The binder covers a surface of the arsenical resistance operon repressor from Actinomycetes where a helical patch lies beside strands and their connecting loop. The surface presents several arginines and serines, a proline and a tryptophan.

Target sequence: MSEDVTIATRQRRTKAPGDADCGTDPLCCVPLGDAGFTEADAERVANVLKAMGDPARVRVLALIRGALSGEVCVGELVEPLGLSQPTVSHHLRVMTEAGLLRRERRGSWAWYSINADRLAEIRTLLA

The starting design is a 63-residue minibinder that meets it with helices 1 and 3: SSPEEQLNAMWANALDELDAAGKDKGKRKKIKKDGKAKIEKVKKENPEVAKEADEYMQMLDEA

Predicted structure:
């Protein structure tokens, strides 16, 4: 019995996938096995994607990625974003709580960098 | 330090305390109450940052 462990392997068909004989049947619809991706994994990835789903937060990501040090503080984002400091702080909190950013307090200021582990999970899912 | 810097520090301190408290509802309620009281004092003394202070206090309520 063949196992379809990747979605990409199915796209030579004339119909939606279905039916038991995937080699000759235009409808090949069999239960998928566990791809090693748990409900907890899905929740974690979904939270990151939801945090990314805001134009200001996409712009934050671009600014952090463009920073030579790979990290920024709140003050560096205010002018490029054209937002108040509390609004920038709100976006950074949302992104950090979702696991998209890491936060490190240095004196009076917090510094933010991209959480590479969470991006790697998304990259793996979408590759 | 400027009123804007004071507000940022109060917010950052409150956020650190909320992170440490985790899901302890009693500690979180106290942290939010204390943080808002500090921000309210800055707001009363510095009317020019009233809008920012209100934004920070709303964010504490929602945290």
């Amino acid at each position: 019995m063949s196992e379809d462990v990747t979605i990409a392997t199915r796209q030579r068909r004339t119909k939606a996938p279905g039916d038991a004989d995937c080699g000759t049947d235009p409808l090949c619809c069999v239960p998928l096995g566990d791809a090693g991706f748990t409900e907890a994994d899905a929740e974690r990835v979904a939270n990151v994607l939801k945090a990314m789903g805001d134009p200001a937060r996409v712009r934050v990501l671009a600014l952090i990625r463009g920073a030579l040090s790979g990290e920024v503080c709140v003050g560096e984002l205010v002018e490029p974003l054209g937002l108040s400091q509390p609004t920038v702080s709100h976006h950074l909190r949302v992104m950090t709580e979702a696991g998209l950013l890491r936060r490190e307090r240095r004196g009076s200021w917090a510094w933010y960098s991209i959480n590479a582990d969470r991006l790697a999970e998304i990259r793996t899912l979408l590759a | 330090s400027s009123p804007e810097e004071q507000l940022n520090a109060m917010w950052a301190n409150a956020l650190d305390e909320l992170d440490a408290a985790g899901k302890d509802k009693g500690k979180r309620k106290k942290i939010k109450k204390d943080g808002k009281a500090k921000i309210e004092k800055v707001k009363k003394e510095n009317p020019e940052v009233a809008k920012e202070a209100d934004e920070y206090m709303q964010m504490l309520d929602e945290a």

Each variant is ranked against the current lead, initially the starting design. All structures and outcomes come from computed predictions of the interface, not from measurements.

## Glu52Val and Tyr56Asn

Problem: Binder Glu52 and Tyr56, in helix 3, both rest against target Pro86. Which way, if any, would Glu52Val with Tyr56Asn move predicted binding?

Solution: Downward. No reliable binding arrangement emerges. Losing the aromatic ring against the proline may matter, but the two effects cannot be separated.

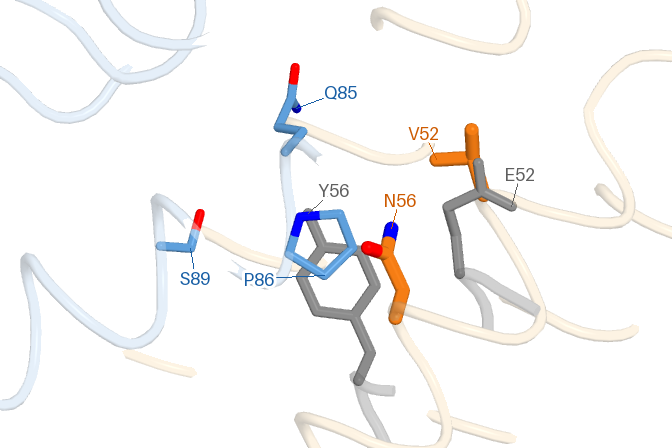
Glu52Val and Tyr56Asn near target Gln85, Pro86 and Ser89, with old side chains gray, new ones orange and target residues blue. Each close-up shows one of several predicted models, with close polar atoms joined by dashes; a bond that most other predictions lack is treated as absent in the text.

## Asp16Glu

Problem: Binder Asp16, in helix 1, forms salt bridges with target Arg103 and Arg105. Does Asp16Glu improve predicted binding, or is it a liability?

Solution: It is a liability, and the binder's placement becomes uncertain. Glutamate keeps the charge but is longer, suggesting that the arginines need the carboxylate at a particular distance.

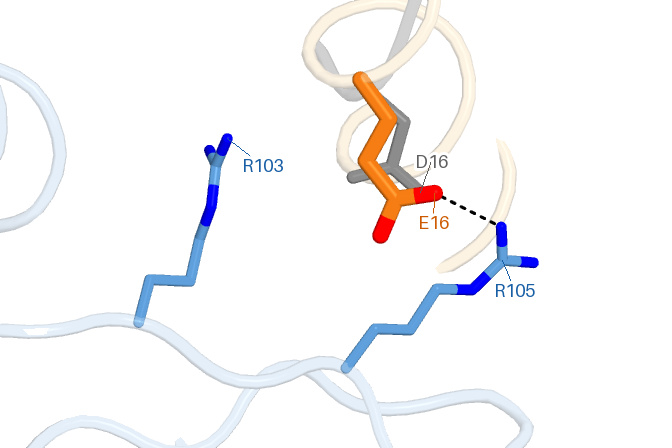
Asp16Glu beside target Arg103 and Arg105.

## Asn8Glu and Trp11Asn

Problem: In binder helix 1, Asn8 hydrogen-bonds to the backbone of target Ser108 and touches Trp109, while Trp11 lies against target Arg93. If I introduce Asn8Glu and Trp11Asn, does predicted binding go down?

Solution: Yes, it drops, and the modelled complex is unreliable. Replacing a neutral amide with a charge, removing a broad ring, or both could be responsible.

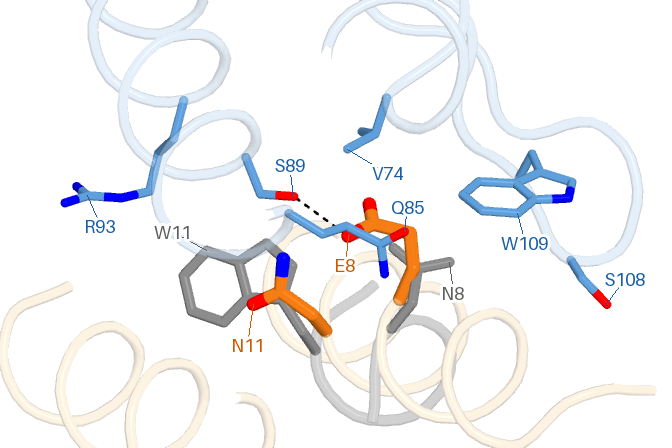
Asn8Glu and Trp11Asn with target Arg93, Ser108 and Trp109.

## Glu52Met

Problem: Binder Glu52 touches target Pro86 from helix 3. Should Glu52Met go into an affinity-maturation round?

Solution: It is optional; predicted binding seems about the same. Methionine also rests on Pro86, so this contact probably does not require a charge. The substitution is not carried forward.

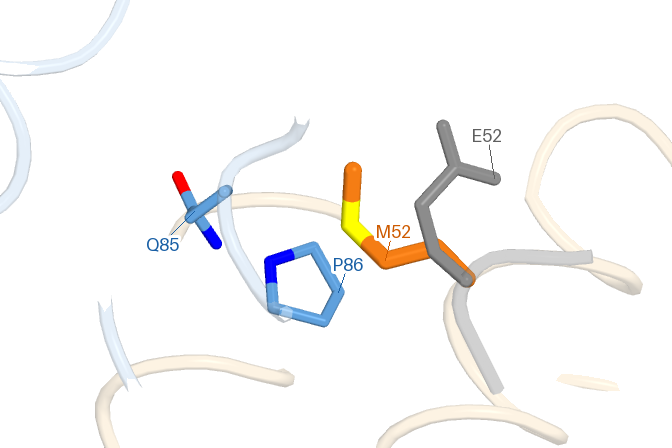
Glu52Met near target Gln85 and Pro86.

## Asn8Thr

Problem: Binder Asn8 meets the target's Ser108 backbone and Trp109. The claim is that Asn8Thr makes a better predicted binder than the current lead. Agree or disagree?

Solution: Disagree; it is predicted to bind worse, with no dependable placement. The shorter, branched threonine may be unable to reproduce asparagine's hydrogen bond.

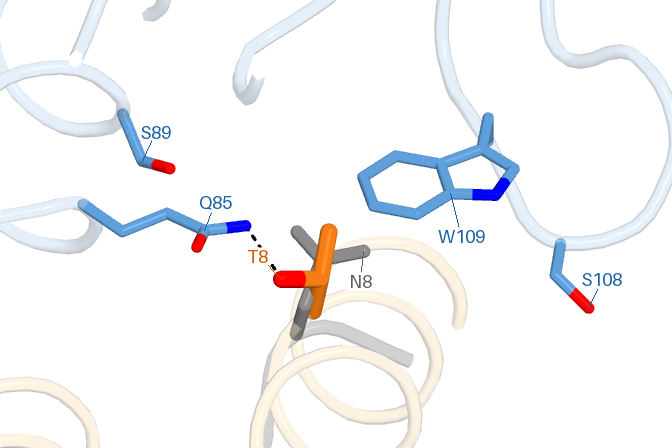
Asn8Thr with target Gln85, Ser89, Ser108 and Trp109.

## Asp16Val

Problem: Binder Asp16 pairs with Arg103 and Arg105 on a target strand. Does Asp16Val impair predicted binding?

Solution: Yes, severely. The complex cannot be modelled with confidence. Valine has no charge to offer the arginines, which likely explains the loss.

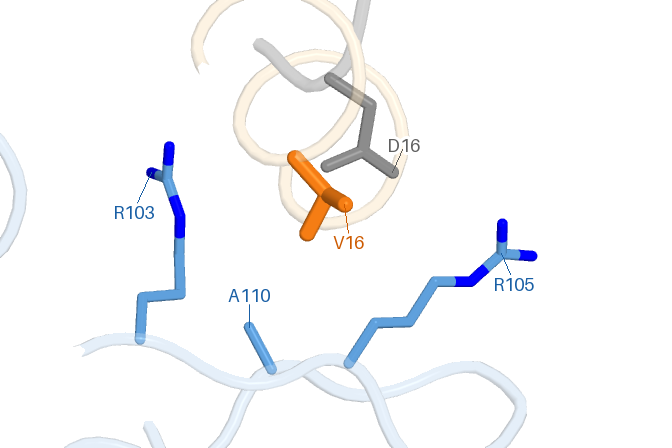
Asp16Val near target Arg103, Arg105 and Ala110.

## Leu15Thr

Problem: Binder Leu15, in helix 1, leans on target Arg93 and Arg103. In what direction, if any, would Leu15Thr move predicted binding?

Solution: Upward, and this variant becomes the current lead. Thr15 keeps only the Arg93 contact, and binder Asp19 now sits near the similarly charged target Glu97. These contacts do not explain the gain, though a smaller, polar residue may suit such charged surroundings.

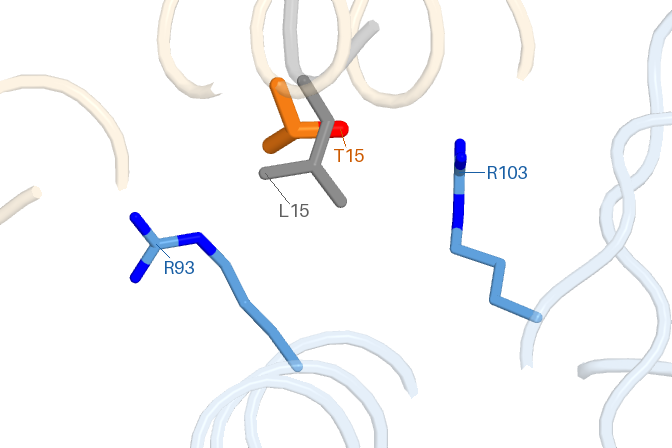
Leu15Thr beside target Arg93 and Arg103.

## Ala12Met

Problem: Binder Ala12, in helix 1, touches target Arg105. Does Ala12Met improve predicted binding, or is it a liability?

Solution: It improves predicted binding greatly and joins Leu15Thr in the current lead. Met12 keeps the Arg105 contact and reaches target Ser108, Trp109 and Ala110. Its long, flexible, nonpolar side chain probably fills space that alanine leaves empty. Elsewhere, binder Arg28 is no longer close to the like charge of target Arg93, and binder Met59 leaves target Ser89.

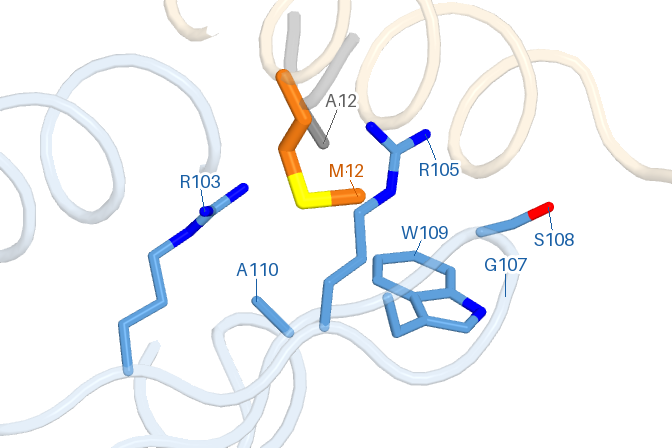
Ala12Met among target Arg105, Ser108, Trp109 and Ala110.

## Asp16Val alongside Met12 and Thr15

Problem: Binder Asp16 still bridges target Arg103 and Arg105. If I introduce Asp16Val into this lead, does predicted binding go down?

Solution: Yes, it drops sharply. Val16 only grazes Arg103, and binder Glu5 loses its hydrogen bond to target Ser108. The added packing from Met12 apparently cannot make up for the salt bridges.

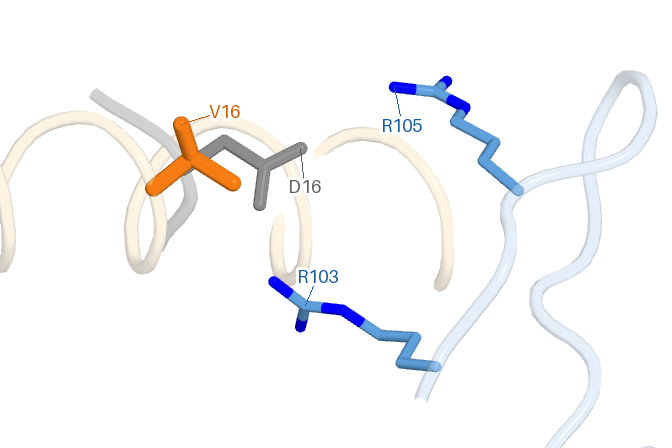
Asp16Val with target Arg103 and Arg105.

## Asp19Tyr and Tyr56Met

Problem: Binder Asp19, in helix 1, forms a salt bridge with target Arg93 and lies near Glu97. Binder Tyr56 hydrogen-bonds to target Gln85 and rests on Pro86. Should Asp19Tyr with Tyr56Met go into affinity maturation?

Solution: No; the pair seems to undermine predicted binding badly, leaving no trustworthy arrangement. Losing the salt bridge and the tyrosine's contacts may outweigh any relief of repulsion from Glu97, but neither substitution can be blamed alone.

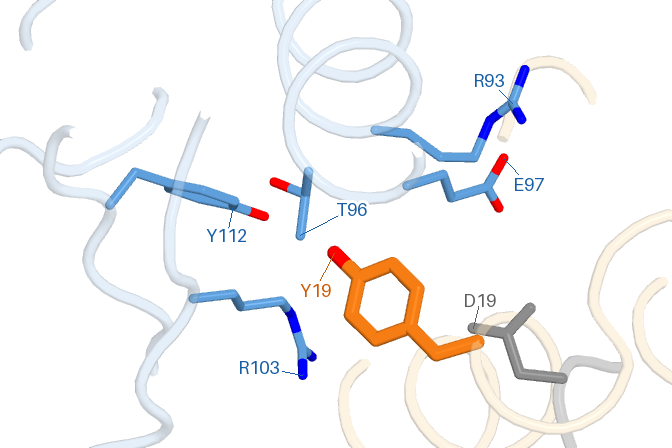
Asp19Tyr near target Arg93, Glu97 and Arg103.

## Glu5Asn and Glu48Lys

Problem: Binder Glu5, in helix 1, hydrogen-bonds to target Ser108 and lies against it and Trp109. Binder Glu48, in a loop, makes no lasting target contact. The claim is that Glu5Asn with Glu48Lys beats the current lead. Agree or disagree?

Solution: Disagree; it is expected to bind worse. Asn5 only brushes Trp109, and Lys48 remains unengaged. Binder Tyr56 loses its hydrogen bond to target Gln85, while binder Met59 regains target Ser89. Shortening residue 5 is a plausible cause, although the charge reversal could contribute.

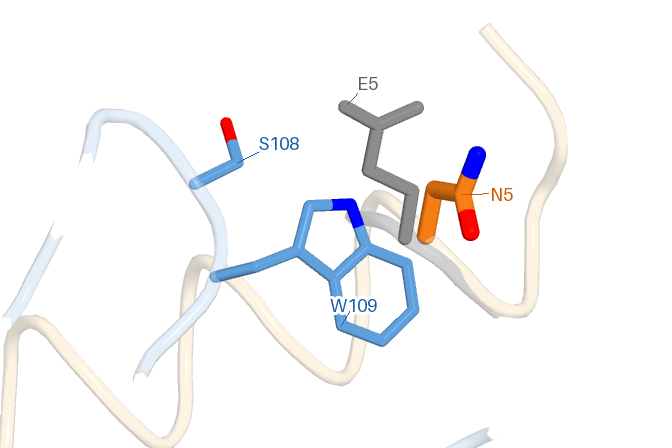
Glu5Asn beside target Ser108 and Trp109.

## Glu55Tyr

Problem: Binder Glu55, in helix 3, hydrogen-bonds to target Ser84 and Thr87 and touches Pro86. Does Glu55Tyr impair predicted binding?

Solution: Yes, by a large margin. Tyr55 keeps the proline contact but makes neither hydrogen bond. Its rigid ring probably cannot position the hydroxyl to reach those partners.

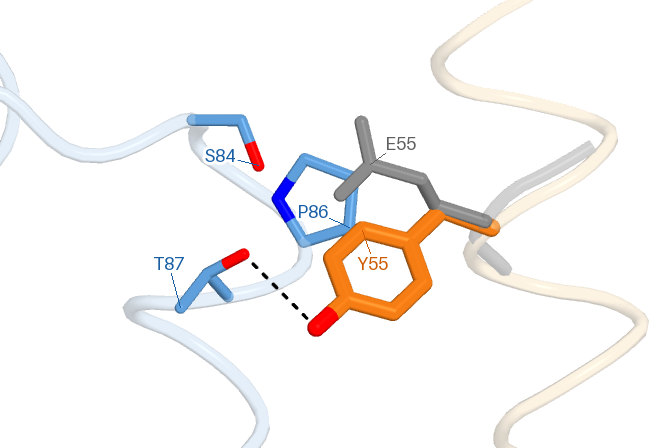
Glu55Tyr with target Ser84, Pro86 and Thr87.

## Glu52Asp and Glu55Arg

Problem: Binder Glu52 and Glu55 both touch target Pro86, and Glu55 also bonds to target Ser84 and Thr87. Which way, if any, would Glu52Asp with Glu55Arg move predicted binding?

Solution: Upward, so both enter the current lead. Each still touches Pro86, Arg55 hydrogen-bonds to Thr87 but not Ser84, and binder Tyr56 gains contact with target Ser89. Flexible arginine may preserve a polar link that tyrosine cannot, but the gain belongs to the pair.

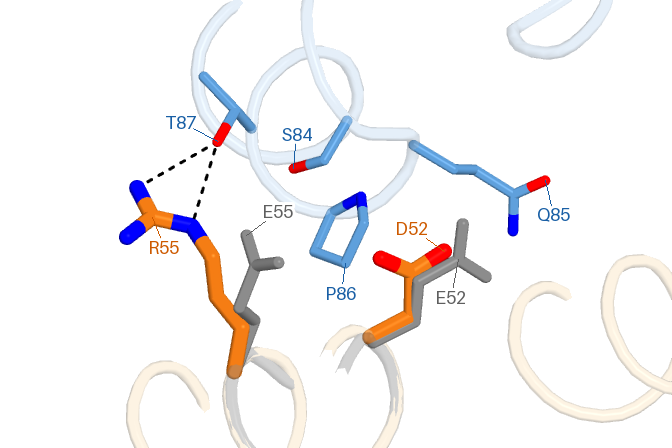
Glu52Asp and Glu55Arg near target Ser84, Gln85, Pro86 and Thr87.

## Asp16Met

Problem: Binder Asp16 retains its salt bridges to target Arg103 and Arg105. Does Asp16Met help predicted binding, or is it a liability?

Solution: It is a major liability. Met16 merely skims both arginines, and binder Arg55 loses its hydrogen bond to target Thr87. Length and flexibility appear to be no replacement for negative charge.

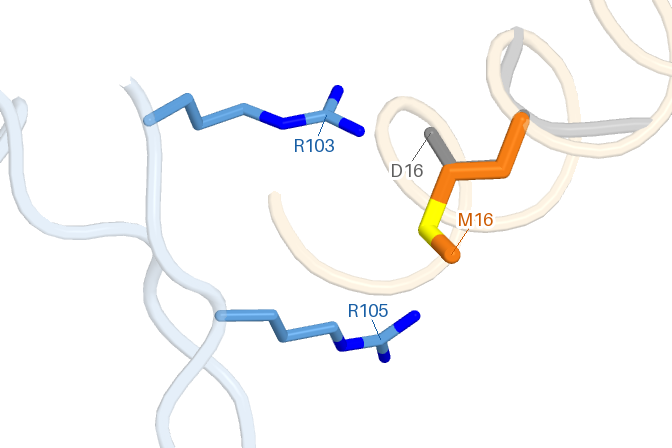
Asp16Met beside target Arg103 and Arg105.

## Asp16Leu

Problem: Leucine branches like aspartate but is nonpolar. If I introduce Asp16Leu where the binder pairs with target Arg103 and Arg105, does predicted binding go down?

Solution: Yes, it falls steeply, and no convincing complex emerges. As with valine and methionine, the missing carboxylate is the likely reason.

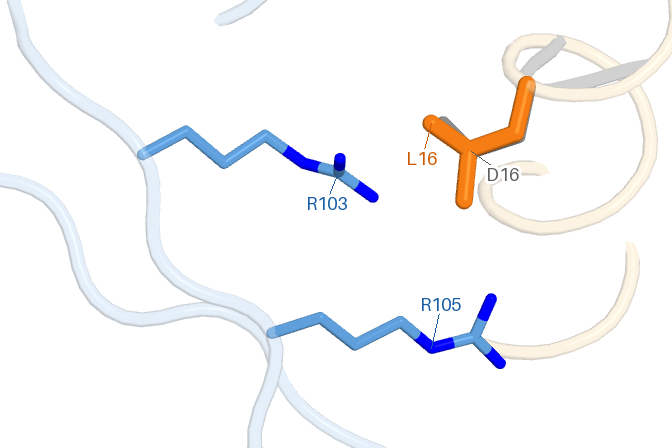
Asp16Leu, overlaid on the earlier design's pose, with target Arg103 and Arg105.

## Met12Lys

Problem: Binder Met12 nestles against target Arg105, Ser108, Trp109 and Ala110. Should Met12Lys go into affinity maturation?

Solution: No; it seems to weaken predicted binding drastically. The binder sits differently, and Lys12 has no consistent partner on the target. A positive charge is probably poorly tolerated in this snug site beside Arg105.

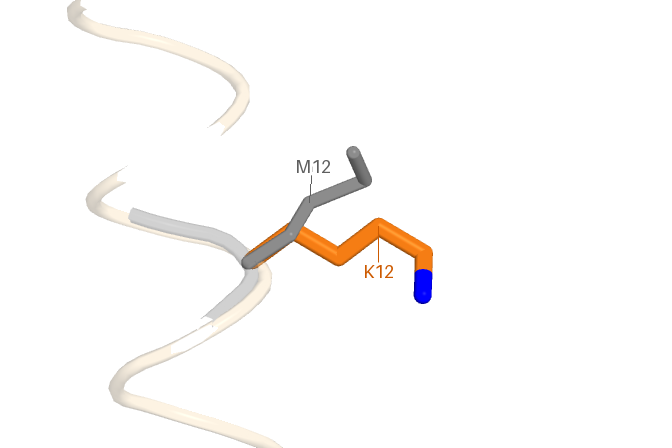
Met12Lys, with the old binder overlaid on the new pose and no target residue close enough to draw.

## The overall lead and what the target wants

The best-ranked design is: SSPEEQLNAMWMNATDELDAAGKDKGKRKKIKKDGKAKIEKVKKENPEVAKDADRYMQMLDEA

It carries Ala12Met, Leu15Thr, Glu52Asp and Glu55Arg. Its interface is confidently modelled, and its predicted binding is far better than that of the starting design.

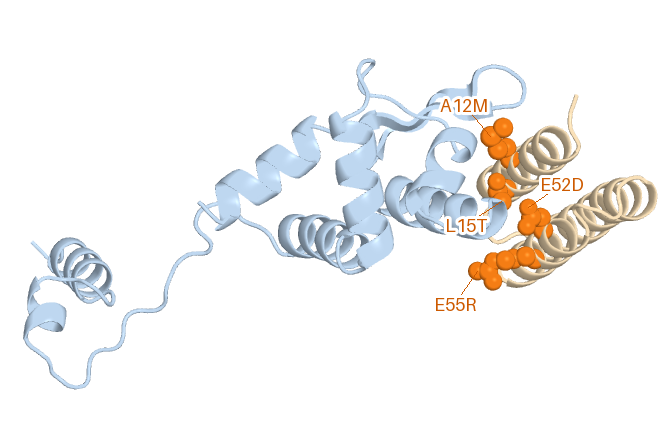
The final complex, with the target pale blue, the binder pale orange and side chains that differ from the start as orange spheres.

On binder helix 1, the predictions most clearly favor methionine at position 12, packed against the target between Arg105 and Ala110, and aspartate at 16, paired with target Arg103 and Arg105. They prefer threonine to leucine at 15, and asparagine to threonine at 8, facing the target's Ser108 backbone. Binder Glu5, Trp11 and Asp19 seem worth keeping, though that evidence comes only from paired substitutions.

On binder helix 3, the predictions favor packing around target Pro86 combined with hydrogen bonds to its neighbors. Position 52 tolerates methionine, while 55 appears to need a flexible polar side chain that reaches target Thr87. Asp52 with Arg55 is the best combination tried. Tyr56 also seems worth keeping, again on paired evidence.

The predictions argue against nonpolar residues or even the longer glutamate at binder position 16, lysine at 12 and tyrosine at 55.